Engineer: What is the target, and where is its site?

Analyst: It is a DUF4258 domain-containing protein from unclassified Candidatus Omnitrophota. The site covers a face of beta strands, neighboring loops and helices, and the N-terminus. Nothing here is measured in a lab: structures and outcomes alike are computed.

Engineer: The target sequence is: MVLKFEPWGDDPIFEWDEHNQEKIWIHGIRDFEAEECFENKHFVVPHPKAKSQPEKYRDRFIVRGITEGGRKLLVVVQHKAGTTVRVITAWEE

The starting antibody Fv, numbered sequentially along each chain, is: VH: EVQLQQSGVELVRAGSSVKMSCKASGYTFTDHDINWVKQRPGQGLEWIGYNTPSKDITTYNEKFKGKTTLTVDKSSNTAYMQLRSLTSEDSAVYFCARAQDEDLPNYLGYWGQGTTLTVSS VL: DIQMTQIPSSLSASLGDRVSISCRASQDLSFLLNWYQQKPDGTIKLLIYFASSLQSGVPSRFSGSGSGTDYSLTISNLEQEDIATYFCQQAFDDLITFGGGTKLEIK

Here is the predicted structure of the unmutated complex.
Amino acid sequence: MVLKFEPWGDDPIFEWDEHNQEKIWIHGIRDFEAEECFENKHFVVPHPKAKSQPEKYRDRFIVRGITEGGRKLLVVVQHKAGTTVRVITAWEE
Amino acid sequence: EVQLQQSGVELVRAGSSVKMSCKASGYTFTDHDINWVKQRPGQGLEWIGYNTPSKDITTYNEKFKGKTTLTVDKSSNTAYMQLRSLTSEDSAVYFCARAQDEDLPNYLGYWGQGTTLTVSS
Amino acid sequence: DIQMTQIPSSLSASLGDRVSISCRASQDLSFLLNWYQQKPDGTIKLLIYFASSLQSGVPSRFSGSGSGTDYSLTISNLEQEDIATYFCQQAFDDLITFGGGTKLEIK
């Protein structure tokens, strides 16, 4: 089910460190490109495992969006406290 | 390279149990769920469940919850499926399959070759 | 449980043809739908993930499309090696379900 309201609101704050930046860079994706998916046309669904493995996945979501450069991305995120979002991984479609 | 090597053909009597294996290699075993899928002769694919090796917990299709037990041995990177109280309905090919990426929704990028189970009366 | 209806159940076509296989879900999958190929020897591989993303090593004559409840797998320029049974699978939730399969034969 596509979410009508994103848990992080309209203006998320992104948590980046060397680990998650490098993880998406392995797939050829920059941190700013993952962030652009939240600003452009996109949709958000709960992670498919949220019900069966809530300890790991209840706060995880799939974001499918488009970068400013037109790349279509699938971005796995974790909602932290408040409006903070951590990117777990990202893939170009 | 990711590989899933399944145990060989099983011929067993009705009423007994069987335990088949799926040995994984080429990746960190505890990072990915192992799924099991049933295919009866000439029929489609039916999902049984998956085990999450890092915690050794299982998510079952309710249809199979009383029929199967999914376990893992982390020391040998091997997943197991036990079927109990076998009937002719259990005669099928059973596949193990691993998700493509540890952090994505389950899509089964890597498949074992299948284990054929024949249950005789 | 999410029900997956796959049409047709079998299909006969000629080399070089363009064929399409339909998969309908009982609810909106939000593009979380995959396609698999099972060769006659029983081996299975992933072709398309998340409705339209081509798995590495899969020929570009395979493509996926669709949205909501309706999805398609298209094979352009059909080749002999494409003789197989094709399955869709929803990845929307953990209660994984497959379509009934489409057996593709070459005339």

Is heavy-chain threonine 58 to isoleucine, with light-chain phenylalanine 92 to tyrosine, harmful or helpful?

Analyst: Neither, by prediction. Position 58 in CDR-H2 has no stable contact either way. In CDR-L3, tyrosine keeps the ring against target Met1 and adds a hydrogen bond to its backbone, without evident benefit. The parent sequence, our best so far, stays.

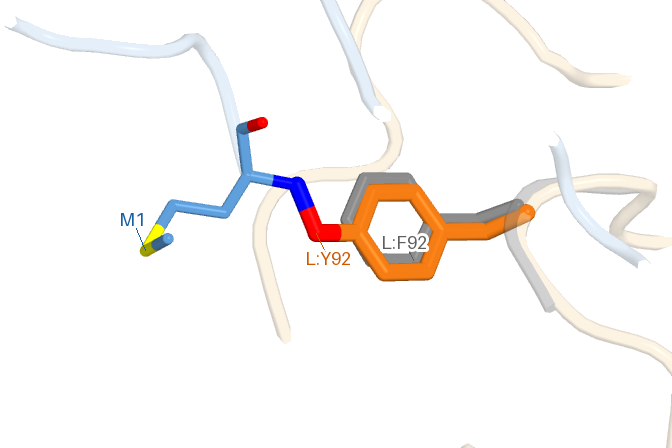
Light-chain phenylalanine 92 to tyrosine beside target Met1, with the old side chain gray, the new orange and target residues blue. Dashes in these pictures mark polar contacts in a single prediction; the description keeps to bonds found in a majority of the models.

Engineer: Would ordering heavy-chain aspartate 103 to glutamate give me a better binder?

Analyst: No, a predicted equivalent, so it is not kept. The longer CDR-H3 acid retains the salt bridge to target Arg60 and backbone hydrogen bond to His47, while trading a bridge to Lys23 for packing on Ile88.

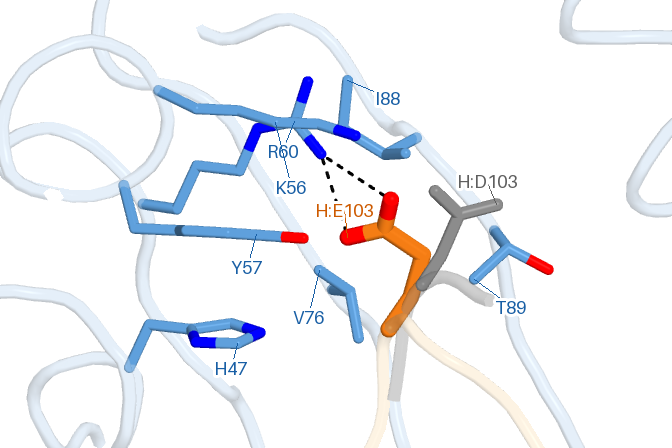
Heavy-chain aspartate 103 to glutamate among target His47, Arg60, Ile88 and Thr89.

Engineer: Would binding be better or worse after light-chain serine 53 to proline?

Analyst: Neither, it should be similar. Both CDR-L2 residues rest against target Glu93, and added heavy-chain contacts with target Lys49 and Val76 bring no clear gain. The parent sequence stands.

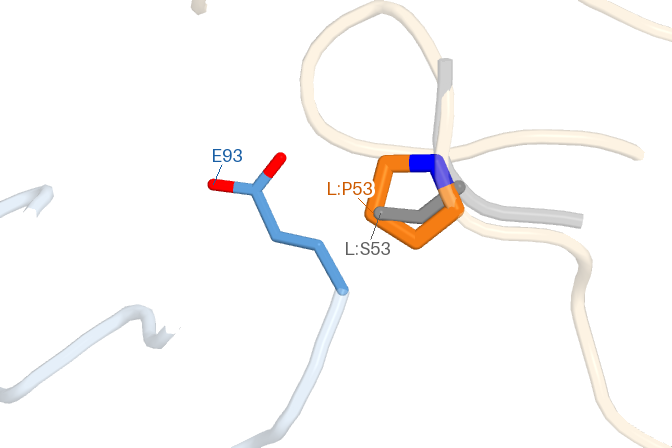
Light-chain serine 53 to proline beside target Glu93.

Engineer: Is the variant with heavy-chain glutamate 102 to glutamine and leucine 104 to phenylalanine worse than the parent sequence?

Analyst: No, they are predicted to be comparable, and neither edit is kept. In CDR-H3, position 102 only grazes the target either way. Phenylalanine extends leucine's contact with target Trp91 to Leu74 and Val76, so the ring seems to fit without helping.

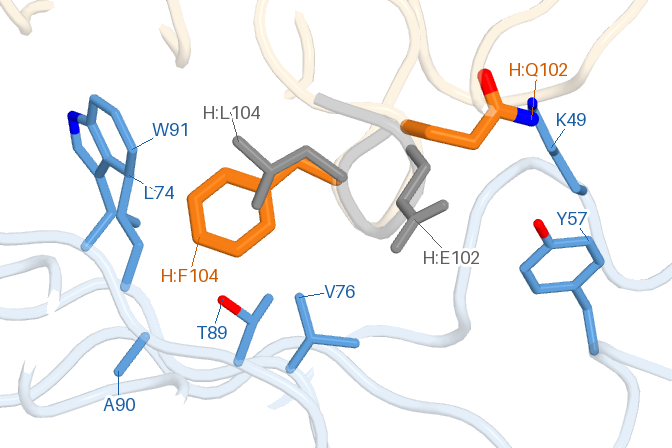
Heavy-chain glutamate 102 to glutamine and leucine 104 to phenylalanine near target Tyr57, Leu74, Val76 and Trp91.

Engineer: Is heavy-chain aspartate 101 to phenylalanine harmful or helpful?

Analyst: Very helpful, the prediction says, and it becomes the parent sequence. Both CDR-H3 residues lie against target Trp91, but an aromatic ring probably suits that indole far better than a carboxylate, which is costly to strip of water. Heavy-chain Asp103 also gains hydrogen bonds to target His47 and Tyr57, while losing Lys23.

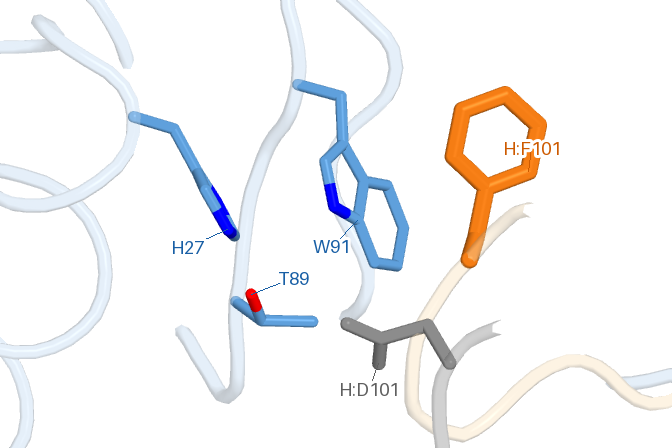
Heavy-chain aspartate 101 to phenylalanine near target His27, Thr89 and Trp91.

Engineer: Would ordering heavy-chain phenylalanine 101 to isoleucine improve on that?

Analyst: No, expect a worse binder. Isoleucine still touches target Trp91, but heavy-chain Asp103 loses its new hydrogen bonds. Hydrophobicity alone seems insufficient, and the broad, flat ring stays.

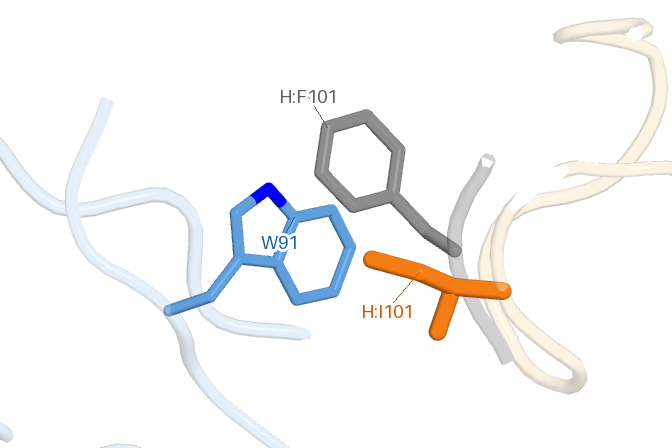
Heavy-chain phenylalanine 101 to isoleucine against target Trp91.

Engineer: Would binding be better or worse after light-chain serine 30 to glycine and serine 52 to aspartate?

Analyst: Better, as modelled, and both are carried forward. In CDR-L1, glycine gives up hydrogen bonds to the backbone of target Met1 and Val2, while neighboring light-chain Phe31 gains packing on target Val45 and Arg64. In CDR-L2, aspartate turns a glancing contact with Arg64 into a salt bridge, despite target Glu93's like charge nearby. Either edit could be responsible.

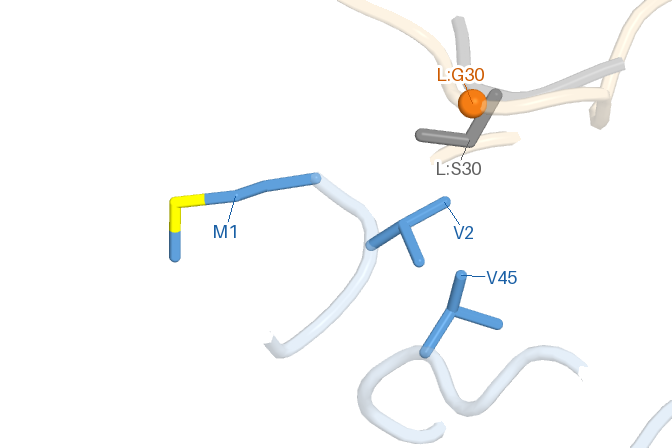
Light-chain serine 30 to glycine near target Met1, Val2 and Val45.

Engineer: Is the variant with heavy-chain leucine 104 to tyrosine, light-chain leucine 32 to isoleucine and light-chain phenylalanine 92 to isoleucine worse?

Analyst: Yes, predicted to be far worse, so it is dropped. Tyrosine keeps target Trp91 but leaves His47, Pro48 and Ile62 for Leu74, Val76 and Thr89. Position 32 in CDR-L1 shifts from target Val45 to Pro48, and position 92 hardly reaches Met1. The nonpolar fit may suffer in several places at once.

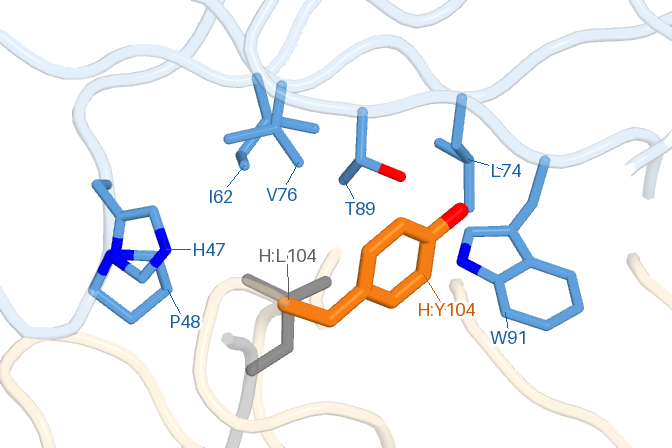
Heavy-chain leucine 104 to tyrosine among target His47, Pro48, Ile62, Leu74, Val76 and Trp91.

Engineer: Is heavy-chain asparagine 106 to tryptophan, with light-chain phenylalanine 92 to leucine, harmful or helpful?

Analyst: Harmful, by prediction, so neither is kept. Tryptophan in CDR-H3 meets target Pro48 just as asparagine does, while leucine largely loses Met1. Heavy-chain Glu102 also lets go of target Trp91. Added bulk at 106 or the missing ring at 92 could be the cause.

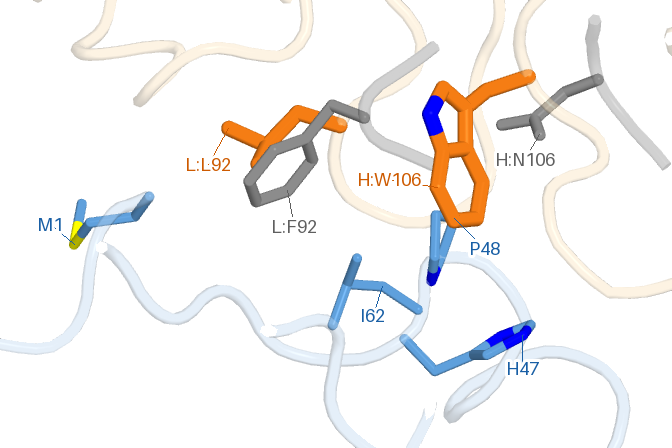
Heavy-chain asparagine 106 to tryptophan and light-chain phenylalanine 92 to leucine near target Pro48 and Met1.

Engineer: Would ordering light-chain aspartate 28 to glutamate give me a better binder?

Analyst: No, it should be equivalent. Either acid in CDR-L1 merely brushes target Met1, so length probably matters little. Aspartate stays.

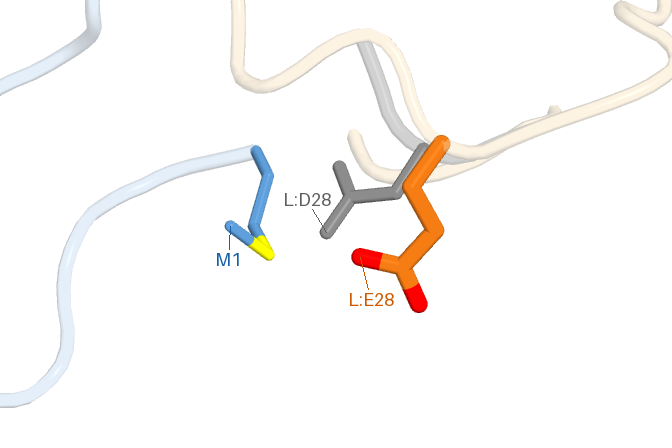
Light-chain aspartate 28 to glutamate beside target Met1.

Engineer: Would binding be better or worse after heavy-chain lysine 55 to glutamine, phenylalanine 101 to threonine and aspartate 103 to tryptophan?

Analyst: Worse, as computed, and all are dropped. Glutamine in CDR-H2 removes a like charge near target Lys56, but threonine loses Trp91. Tryptophan lies against target Ile88, Thr89 and Trp91, giving up the Arg60 salt bridge and hydrogen bonds to His47 and Tyr57. The losses plausibly outweigh any relief.

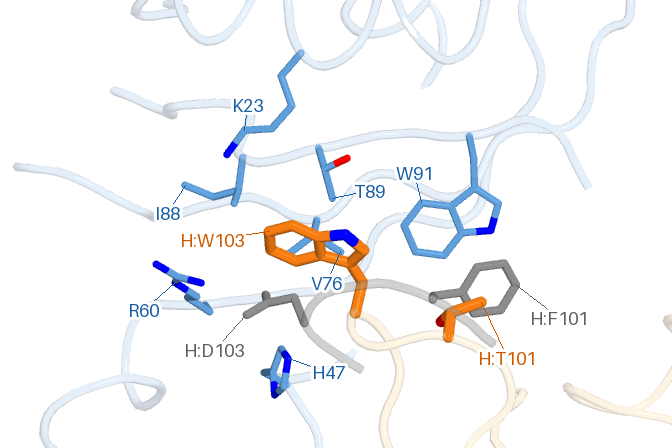
Heavy-chain aspartate 103 to tryptophan and phenylalanine 101 to threonine near target His47, Arg60, Thr89 and Trp91.

Engineer: Is the heavy-chain phenylalanine 101 to glycine variant worse than the parent sequence?

Analyst: Yes, predicted worse. Glycine has no side chain to cover target Trp91, and the next three heavy-chain residues lose contacts with Trp91 or His47. Phenylalanine stays, and may help position the whole loop.

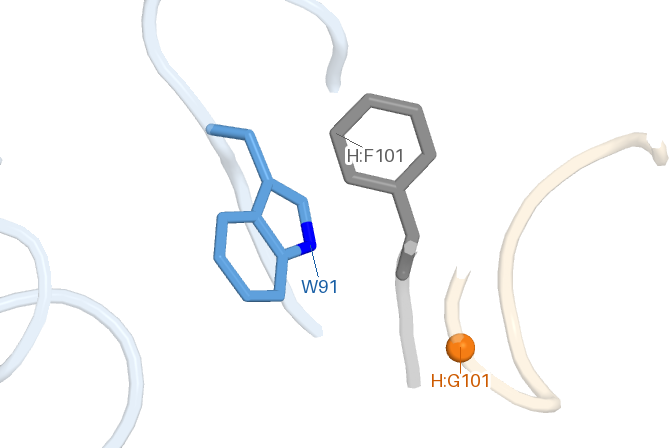
Heavy-chain phenylalanine 101 to glycine beside target Trp91.

Engineer: Is heavy-chain glutamate 102 to serine, with light-chain serine 53 to threonine, harmful or helpful?

Analyst: Harmful in the prediction, so both are dropped. Threonine preserves the hydrogen bonds serine now makes to target Arg64 and Glu93. The short serine at 102 loses glutamate's hydrogen bond and packing with target Trp91, making it the likelier cause, though it is not isolated.

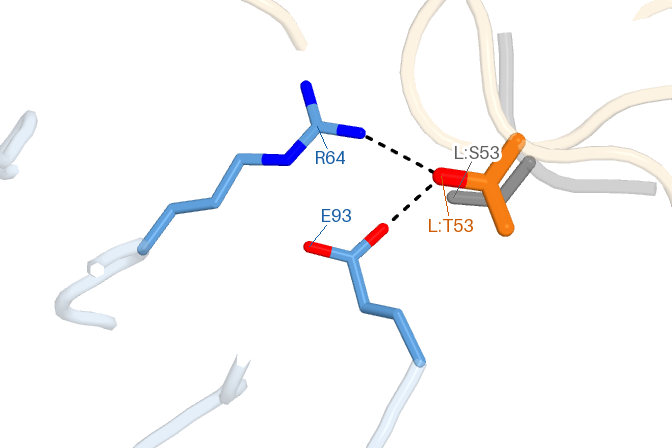
Light-chain serine 53 to threonine near target Arg64 and Glu93.

Engineer: Would ordering heavy-chain isoleucine 57 to valine, aspartate 103 to glutamate and tyrosine 107 to valine give me a better binder?

Analyst: Yes, a better one by prediction, and all three join the parent sequence. Glutamate keeps the target Arg60 salt bridge and hydrogen bonding to His47, loses Tyr57, and packs against His47 and Val76. Position 57 in CDR-H2 loses a faint touch on target Gln53, and 107 in CDR-H3 has no stable contact either way. Glutamate alone is neutral in the starting design, so the contacts leave the source of this gain unclear.

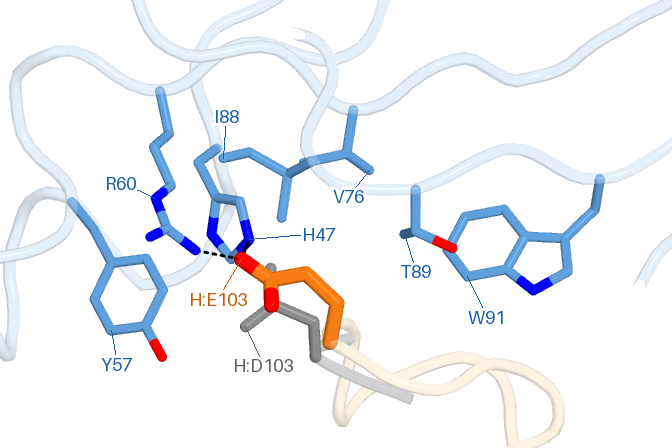
Heavy-chain aspartate 103 to glutamate among target His47, Tyr57, Arg60 and Val76.

Engineer: Would binding be better or worse after light-chain leucine 32 to glutamine, tyrosine 49 to phenylalanine and phenylalanine 50 to leucine?

Analyst: Far worse, as modelled, so none is kept. Glutamine puts a polar amide against nonpolar target Val45, and framework position 49 moves from target Glu93 to Leu74. Leucine in CDR-L2 retains Leu74 and the backbone hydrogen bond to Arg64. Heavy-chain Phe101 loses target Leu74 and heavy-chain Glu103 loses His47, suggesting the disturbance spreads across both chains.

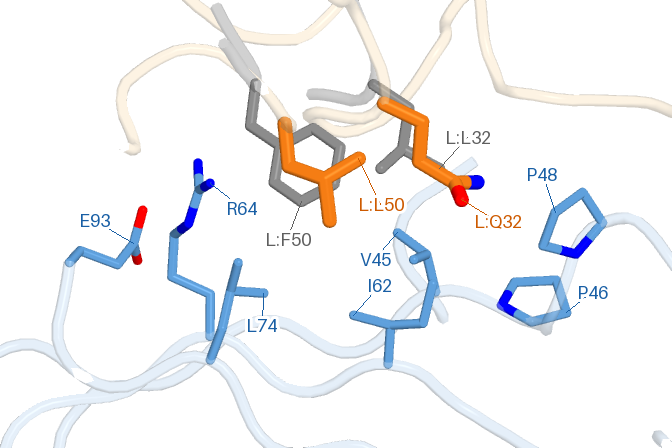
Light-chain phenylalanine 50 to leucine and leucine 32 to glutamine near target Val45, Arg64 and Leu74.

Engineer: Which design is best overall?

Analyst: The one with heavy-chain Val57, Phe101, Glu103 and Val107 and light-chain Gly30 and Asp52. It has a confidently modelled interface and is predicted to bind far better than the start: VH: EVQLQQSGVELVRAGSSVKMSCKASGYTFTDHDINWVKQRPGQGLEWIGYNTPSKDVTTYNEKFKGKTTLTVDKSSNTAYMQLRSLTSEDSAVYFCARAQFEELPNVLGYWGQGTTLTVSS VL: DIQMTQIPSSLSASLGDRVSISCRASQDLGFLLNWYQQKPDGTIKLLIYFADSLQSGVPSRFSGSGSGTDYSLTISNLEQEDIATYFCQQAFDDLITFGGGTKLEIK

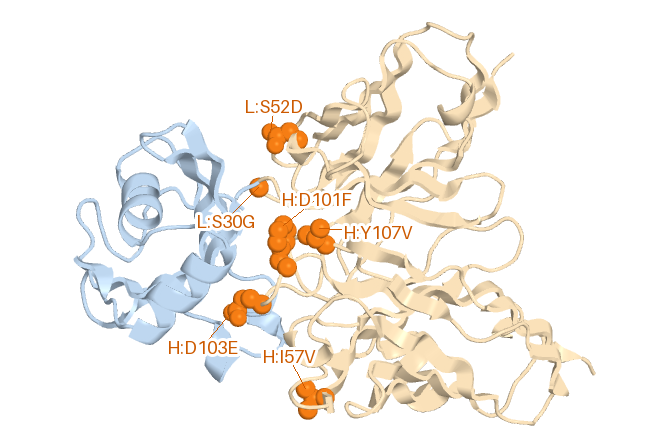
The final complex, target pale blue and binder pale orange, with side chains that differ from the start as orange spheres.

Engineer: What does this target want from a binder?

Analyst: Most clearly, the predictions favor an aromatic ring at heavy-chain 101, against target Trp91 and Leu74. They also favor keeping nonpolar contacts from heavy-chain Leu104 and light-chain Phe31, Leu32 and Phe50 on the strand face, and light-chain Phe92 on target Met1. Acids complement the target's basic residues: heavy-chain 103 meets Arg60, heavy-chain 33 meets Lys49, and light-chain 52 meets Arg64.

The predictions argue against aspartate, isoleucine or glycine at heavy-chain 101. Less certainly, because these edits come in groups, they disfavor shortening heavy-chain Glu102, losing the acid at heavy-chain 103, adding bulk at heavy-chain 106, putting a polar group at light-chain 32, or removing the rings at light-chain 50 and 92.